# A nanobody against Trametes C-factor

The starting design was a 113-residue nanobody (VHH), modelled with its CDR2 and neighbouring framework lying against loops of C-factor from Trametes.

Target sequence: MASKKTIVHVSSTGGSLGSIERVGARLVSYGMSKTALNMLARKQQAERPDFTILTVCPGWVKTGLGGDAAPLEPSESVAGLMKIITSATESDKGKYVRYNGEIIPW

Starting design: QVQLQESGGGLVQAGGSLRLSCAASGNILGDENHGWYRQAPGKEREFVAAIEADGFLYYADSVKGRFTISRDNAKNTVYLQMNSLKPEDTAVYYCASDFNGYWGQGTQVTVSS

A model of the two together, with the target as the first chain:
Amino acid sequence: MASKKTIVHVSSTGGSLGSIERVGARLVSYGMSKTALNMLARKQQAERPDFTILTVCPGWVKTGLGGDAAPLEPSESVAGLMKIITSATESDKGKYVRYNGEIIPW
Amino acid sequence: QVQLQESGGGLVQAGGSLRLSCAASGNILGDENHGWYRQAPGKEREFVAAIEADGFLYYADSVKGRFTISRDNAKNTVYLQMNSLKPEDTAVYYCASDFNGYWGQGTQVTVSS
Repeated sequence: MASKKTIVHVSSTGGSLGSIERVGARLVSYGMSKTALNMLARKQQAERPDFTILTVCPGWVKTGLGGDAAPLEPSESVAGLMKIITSATESDKGKYVRYNGEIIPW
Repeated sequence: QVQLQESGGGLVQAGGSLRLSCAASGNILGDENHGWYRQAPGKEREFVAAIEADGFLYYADSVKGRFTISRDNAKNTVYLQMNSLKPEDTAVYYCASDFNGYWGQGTQVTVSS
């Protein structure tokens, strides 16, 4: 293939239905929005098998949203995400992963 | 709004243990990430441990294997269990949450040799 066509959706473990026992009943509105994004990602991968569709959780990052108390610098999160993106193969299409490589259940 | 209160600090001999508590109060949304930071005299504040709302854990390399962060959602309280304490762990320990500007006032931990 001449070039890789990759779409990355920035989601969160909060949208993972498979993680409900860990995540619990918290963050309902946020979780609903991220679950909707997860559905979009799943349907995109099904529609476009020629693309690599990755759904990622960036972790808790020092940003305006994440706050100064977050443990990750943006560079650390981005480095992890970039490693996932650039090393993705056919077997990685449609995966839901945390910045550190941990596979997140849908 | 949100108020964070640390407790459980004190004087302990090297090799000993302490458990710090961070009780959150006020109008909390209930789904928050929490962290522990520490600052020794003359040094910059440094990260110790954090727990995300989803339970994912972070530890600084210097405390990994000795410290354990945990959360009691019913009490809206986050704990830091500190084992095998070293003089290098002496610092003021601060609790923080992911809503910017919410930090506790700190609790002193002093580890004597």

Numbering ran sequentially along each chain, without an antibody scheme. Binder Asn33, Ala50, Glu52, Tyr58 and Asp98 surrounded target Trp60. Framework Tyr37, Phe47 and Trp103 met the target's Ala69–Pro71 stretch, while binder Asp54 and Phe56 engaged target Arg98. All structures and binding outcomes were computed, and none was measured.

## D98S and G101S

Binder Asp98 packed against target Trp60, while Gly101 had no consistent contact. These substitutions were expected to leave affinity about intact, and the baseline stayed. Ser98 still met target Trp60, suggesting that the carboxylate was dispensable, and Ser101 grazed target Gly67 and Asp68.

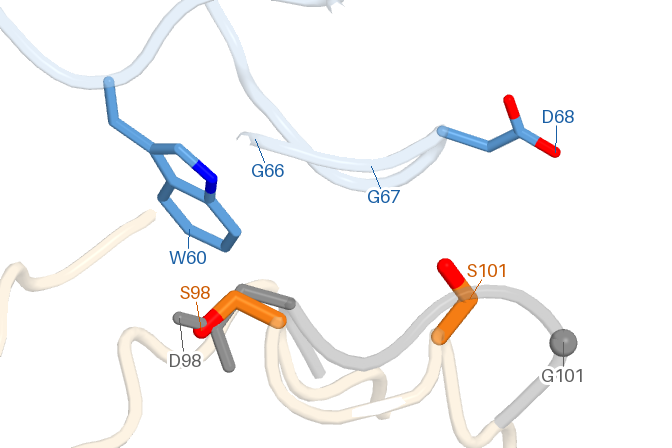
D98S and G101S beside target Trp60, Gly67 and Asp68, with old side chains gray, new ones orange and target residues blue. Each close-up shows one of several predicted models, with close polar atoms joined by dashes; the text counts only contacts that most of the models share.

## I51M, A53I and Y58W

Binder Ile51 grazed target Trp60, and Ala53 grazed target Arg22 and Val23. Tyr58 hydrogen-bonded to the target's Trp60 backbone and packed against its Trp60, Pro71, Leu72 and Tyr99. Binding dropped, per the model, and the baseline stayed. No reliable pose emerged, so crowding by the larger side chains was only a possibility.

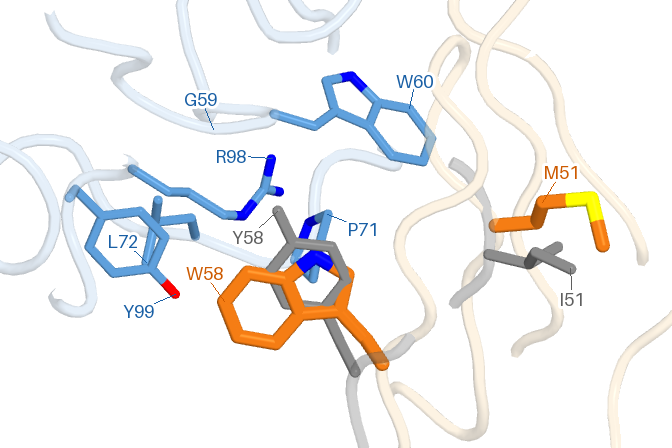
Y58W and I51M beside target Trp60, Pro71, Leu72 and Tyr99.

## N33Y and D54Q

Binder Asn33 lay against target Trp60. Asp54 formed a salt bridge with target Arg98 and contacted target Thr13, Arg22 and Val23. On evaluation, the pair badly hurt predicted binding and was dropped. The pose was uncertain, but lost charge or added bulk may have contributed.

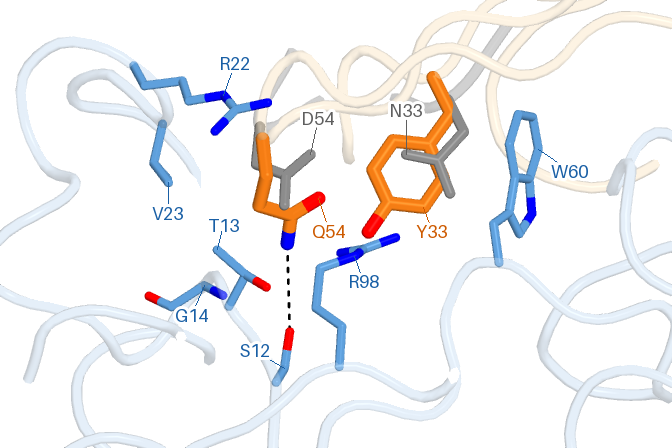
D54Q and N33Y beside target Thr13, Arg22, Trp60 and Arg98.

## L29E and G35S

Binder Leu29 had no stable contact, and Gly35 only brushed target Trp60. Predicted binding improved, and this design became the baseline. Glu29 found no steady partner, whereas Ser35 packed against target Trp60 and hydrogen-bonded to the target's Ala69 backbone. A small hydroxyl side chain plausibly filled a gap, though neither substitution was tested alone.

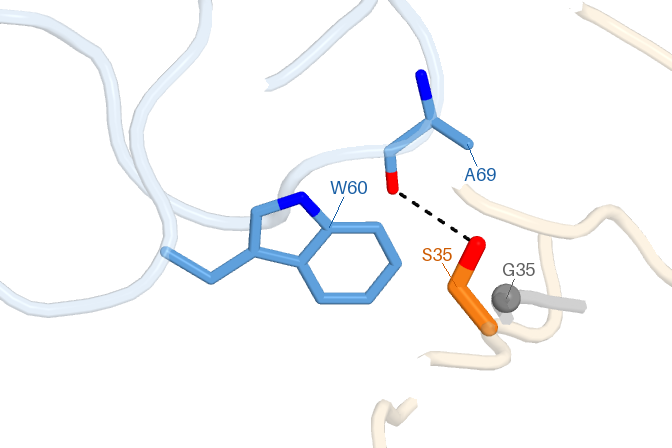
G35S beside target Trp60 and Ala69.

## A50W, E52G and A53R

Binder Ala50 touched target Trp60 and Pro71, Glu52 met that tryptophan and bonded to its backbone, and Ala53 skimmed target Arg22 and Val23. These substitutions were expected to lower affinity sharply and were discarded. No dependable pose remained. Crowding, a lost hydrogen bond and repulsion between arginines were all possible causes.

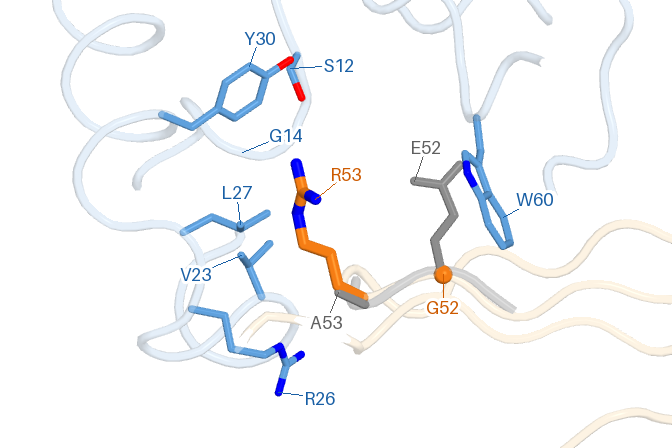
A53R and E52G, laid onto the earlier design's pose, beside target Val23, Arg26 and Trp60.

## N33W and A50Y

Binder Asn33 and Ala50 both lay against target Trp60, with Ala50 also meeting target Pro71. Modelled binding fell steeply, and the baseline stayed. The binder could not be placed confidently, perhaps because two added aromatic side chains left too little room for the target's tryptophan.

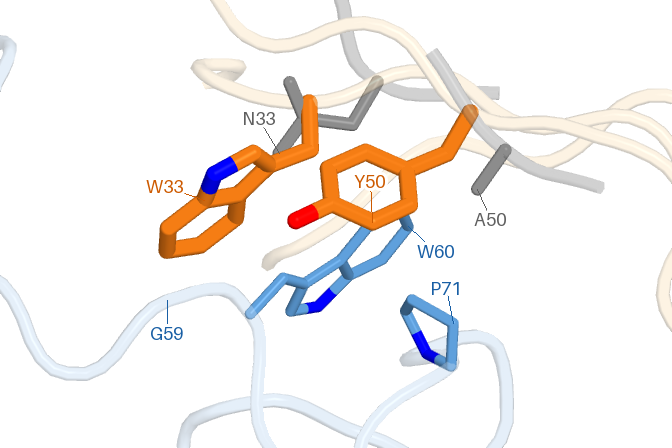
A50Y and N33W beside target Gly59, Trp60 and Pro71.

## N33W, S35W and Y58L

Binder Asn33 and Ser35 touched target Trp60, and Ser35 and Tyr58 bonded to the target backbone at Ala69 and Trp60, respectively. The combination greatly hurt predicted binding and was dropped. No clear pose emerged. Losing both hydroxyls while adding two indoles probably spoiled the fit.

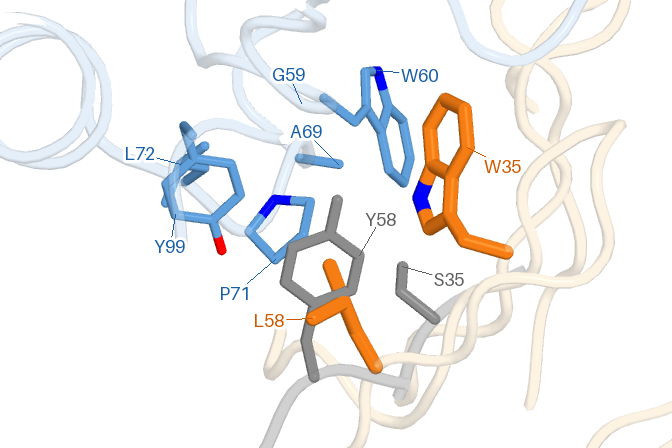
Y58L and S35W beside target Trp60, Ala69 and Pro71.

## E32W and F56Y

Binder Glu32 rested against target Arg26 and Leu27, and Phe56 against target Arg98 and Asn100. Predicted binding remained comparable, and the baseline stayed. Tyr56 added hydrogen bonds to target Asn100 and Glu102, but Trp32 only grazed target Arg26. Binder Asp54 switched its salt bridge from target Arg98 to Arg22. Gains and losses may have cancelled.

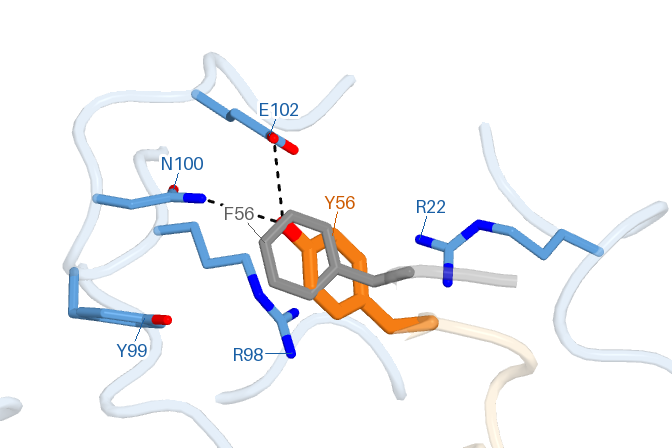
F56Y beside target Arg98, Asn100 and Glu102.

## E32L and S35G

Binder Glu32 touched target Arg26 and Leu27, while Ser35 linked target Trp60 and Ala69. The pair was expected to leave affinity roughly unchanged and was not kept. Leu32 packed against target Leu27, and binder Ile28 and Glu29 gained contacts, but Gly35 lost the serine's hydrogen bond, possibly offsetting those gains.

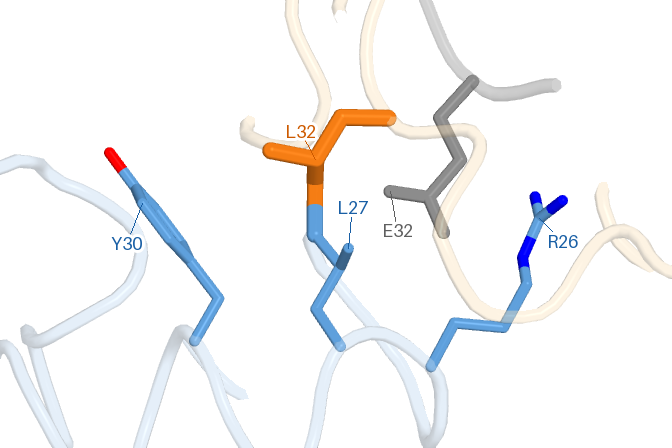
E32L beside target Arg26, Leu27 and Tyr30.

## A50M and F56N

Binder Ala50 sat against target Trp60 and Pro71, and Phe56 against target Arg98 and Asn100. Binding dropped sharply in the model, and the baseline stayed. The pose was unresolved. Methionine may have overfilled a tight site, while asparagine offered no aromatic face to the target's arginine.

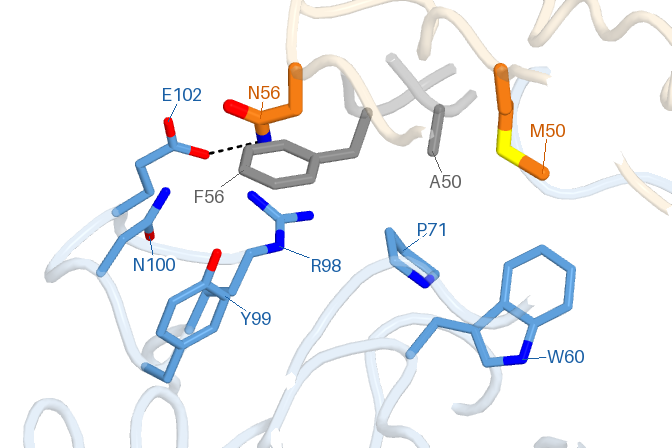
F56N and A50M beside target Trp60, Pro71, Arg98 and Asn100.

## S35Q and D98N

Binder Ser35 and Asp98 both touched target Trp60, and the serine also bonded to target Ala69. The pair severely hurt computed binding and was discarded. No reliable pose emerged. Since position 98 had tolerated serine, glutamine's length at 35 was a plausible but unproven cause.

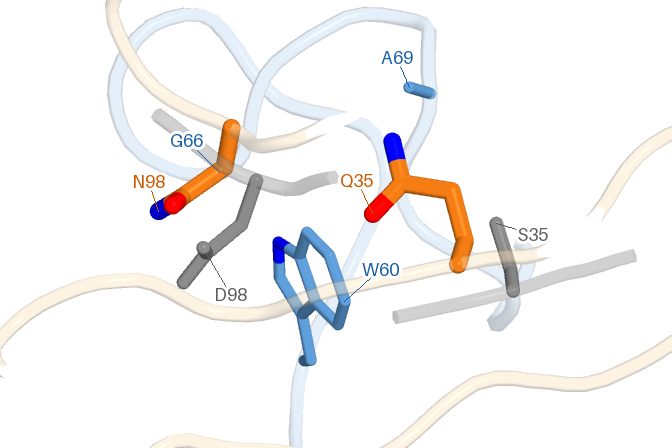
S35Q and D98N beside target Trp60, Gly66 and Ala69.

## N33D, S35I and F56D

Binder Asn33 and Ser35 bordered target Trp60, while Phe56 covered target Arg98 and Asn100. Predicted binding deteriorated greatly, and the baseline stayed. Placement was uncertain. Isoleucine could not replace the serine's hydroxyl, and the new carboxylates may have been costly to bury.

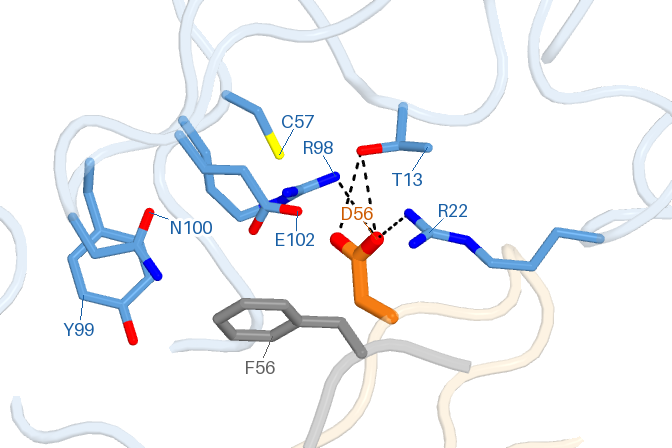
F56D beside target Arg98, Asn100 and Glu102.

## S35E, D54K and F99Y

Binder Ser35 contacted target Trp60 and Ala69, Asp54 paired with target Arg98, and Phe99 had no steady partner. These substitutions were expected to lower affinity greatly and were dropped. No trustworthy pose remained. Lysine may have repelled target Arg98, and glutamate may have crowded the serine's site.

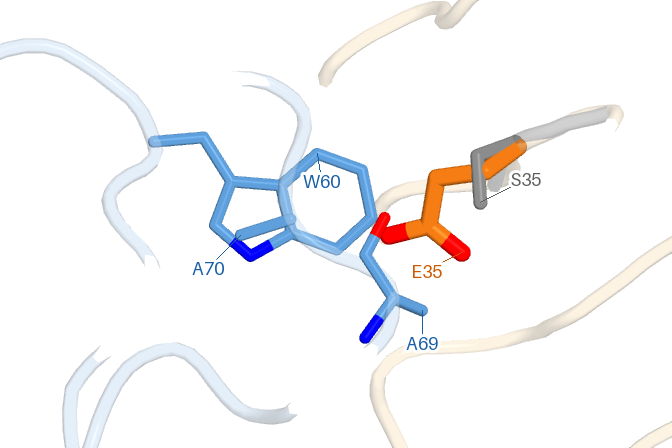
S35E, laid onto the earlier design's pose, beside target Trp60, Ala69 and Ala70.

## E32L and G101S

Binder Glu32 lay against target Arg26 and Leu27, and Gly101 lacked a stable contact. Binding rose, per the model, making this design the baseline. Leu32 kept both contacts and added target Val23, while Ser101 had no steady partner. Binder Ile28 and Glu29 gained backbone hydrogen bonds to target Arg26 and Leu27, respectively. Leucine plausibly suited this largely hydrophobic patch, this time with binder Ser35 retained, although its effect was not isolated.

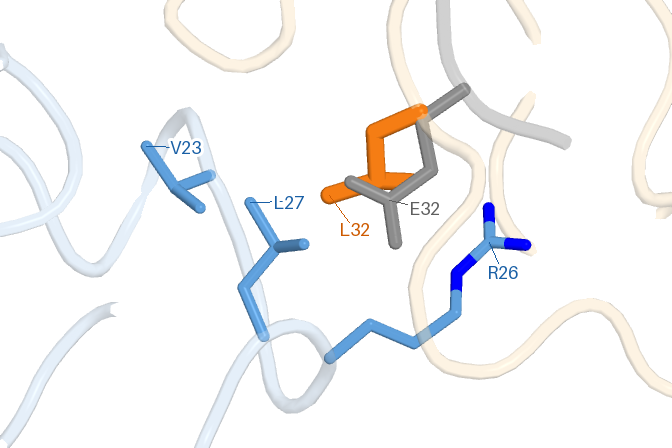
E32L beside target Val23, Arg26 and Leu27.

## H34S and S35G

Binder His34 grazed target Trp60, while Ser35 packed against it and bonded to target Ala69. The pair hurt predicted binding and was not kept. Both new residues only brushed target Trp60, and binder Leu32 lost target Val23. This again suggested a role for the hydroxyl at 35.

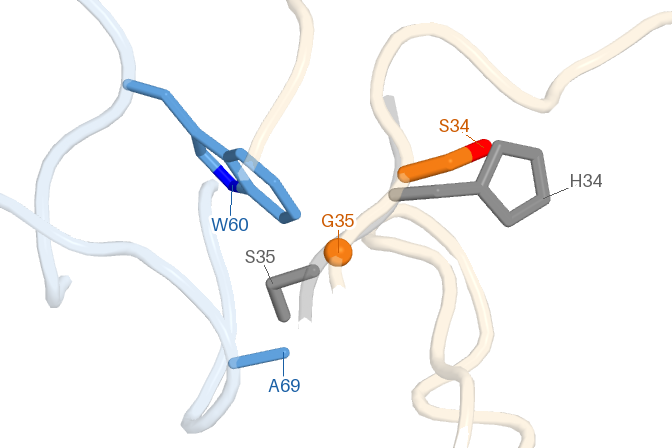
S35G and H34S beside target Trp60 and Ala69.

## G30E, H34S and D98S

Binder Gly30 skimmed target Leu27, His34 skimmed target Trp60, and Asp98 packed against that tryptophan. Predicted binding improved, and all three substitutions entered the baseline. Glu30 packed against target Leu27 and Ser29 and hydrogen-bonded to the target backbone at Val28, Ser29 and Tyr30. Ser34 and Ser98 matched their predecessors' contacts, and framework Arg71 and Asn73 gained bonds to the target backbone. The glutamate may have capped the start of a target helix, where free amides favor a carboxylate, but no design tested it alone.

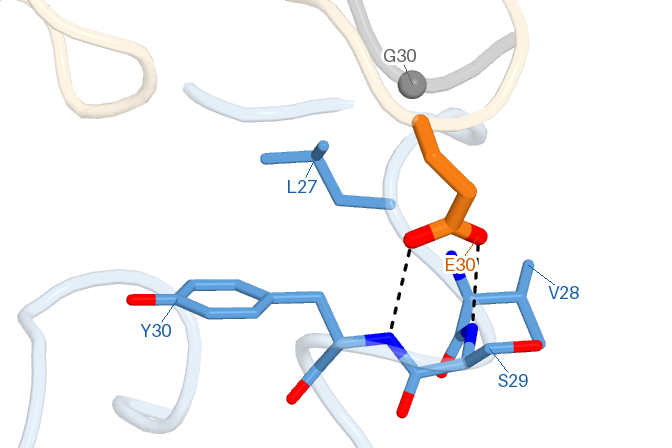
G30E beside target Leu27, Val28, Ser29 and Tyr30.

## L32W and F99D

Binder Leu32 touched target Val23 and Leu27, and Phe99 now rested against target Leu65. The pair was expected to lower affinity, and the baseline stayed. Neither new residue held a steady contact, and binder Ile28 lost target Arg26. Tryptophan may have been too bulky, and aspartate too polar for a leucine partner.

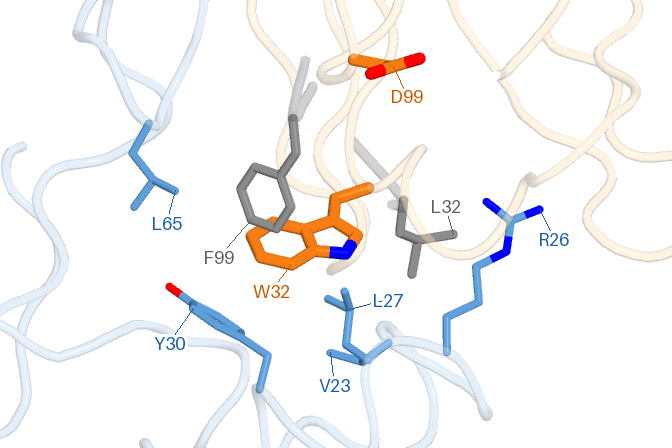
L32W and F99D beside target Val23, Arg26, Leu27 and Leu65.

## The final design

The best design carried L29E, G30E, E32L, H34S, G35S, D98S and G101S. It was predicted to bind far better than the start, with a confidently modelled interface.

Final sequence: QVQLQESGGGLVQAGGSLRLSCAASGNIEEDLNSSWYRQAPGKEREFVAAIEADGFLYYADSVKGRFTISRDNAKNTVYLQMNSLKPEDTAVYYCASSFNSYWGQGTQVTVSS

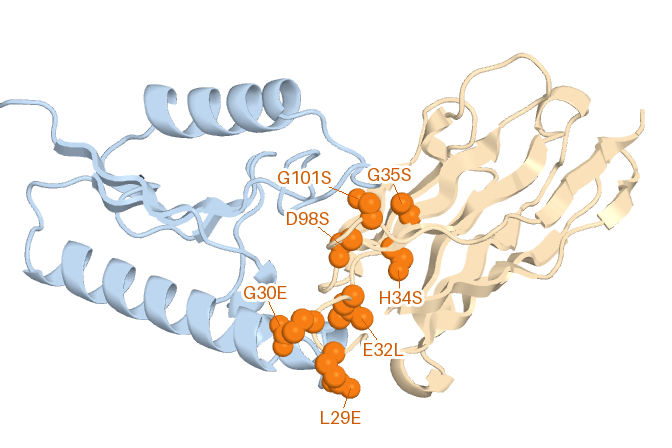
The final complex, with the target pale blue, the binder pale orange and side chains that differ from the start as orange spheres.

## What the predictions favored

The predictions favored a close fit around target Trp60, with compact binder residues at Asn33, Ser35 and Ala50, and Glu52 and Tyr58 bonding to its backbone. Position 98 accepted aspartate or serine. Near target Arg98, they favored acidic Asp54 and an aromatic ring at 56. Framework Tyr37, Phe47 and Trp103 held the target's Ala69–Pro71 stretch but were never varied.

The better-predicted designs also extended CDR1 along target Val23–Tyr30, with a medium-sized hydrophobic leucine at 32 and a glutamate at 30 bonding to the helix backbone.

The predictions disfavored designs with larger side chains at binder 33, 35 or 50, no acid at 54, or no ring at 56, as well as those replacing Glu52 or Tyr58. Because substitutions always came in groups, these preferences remained inferences.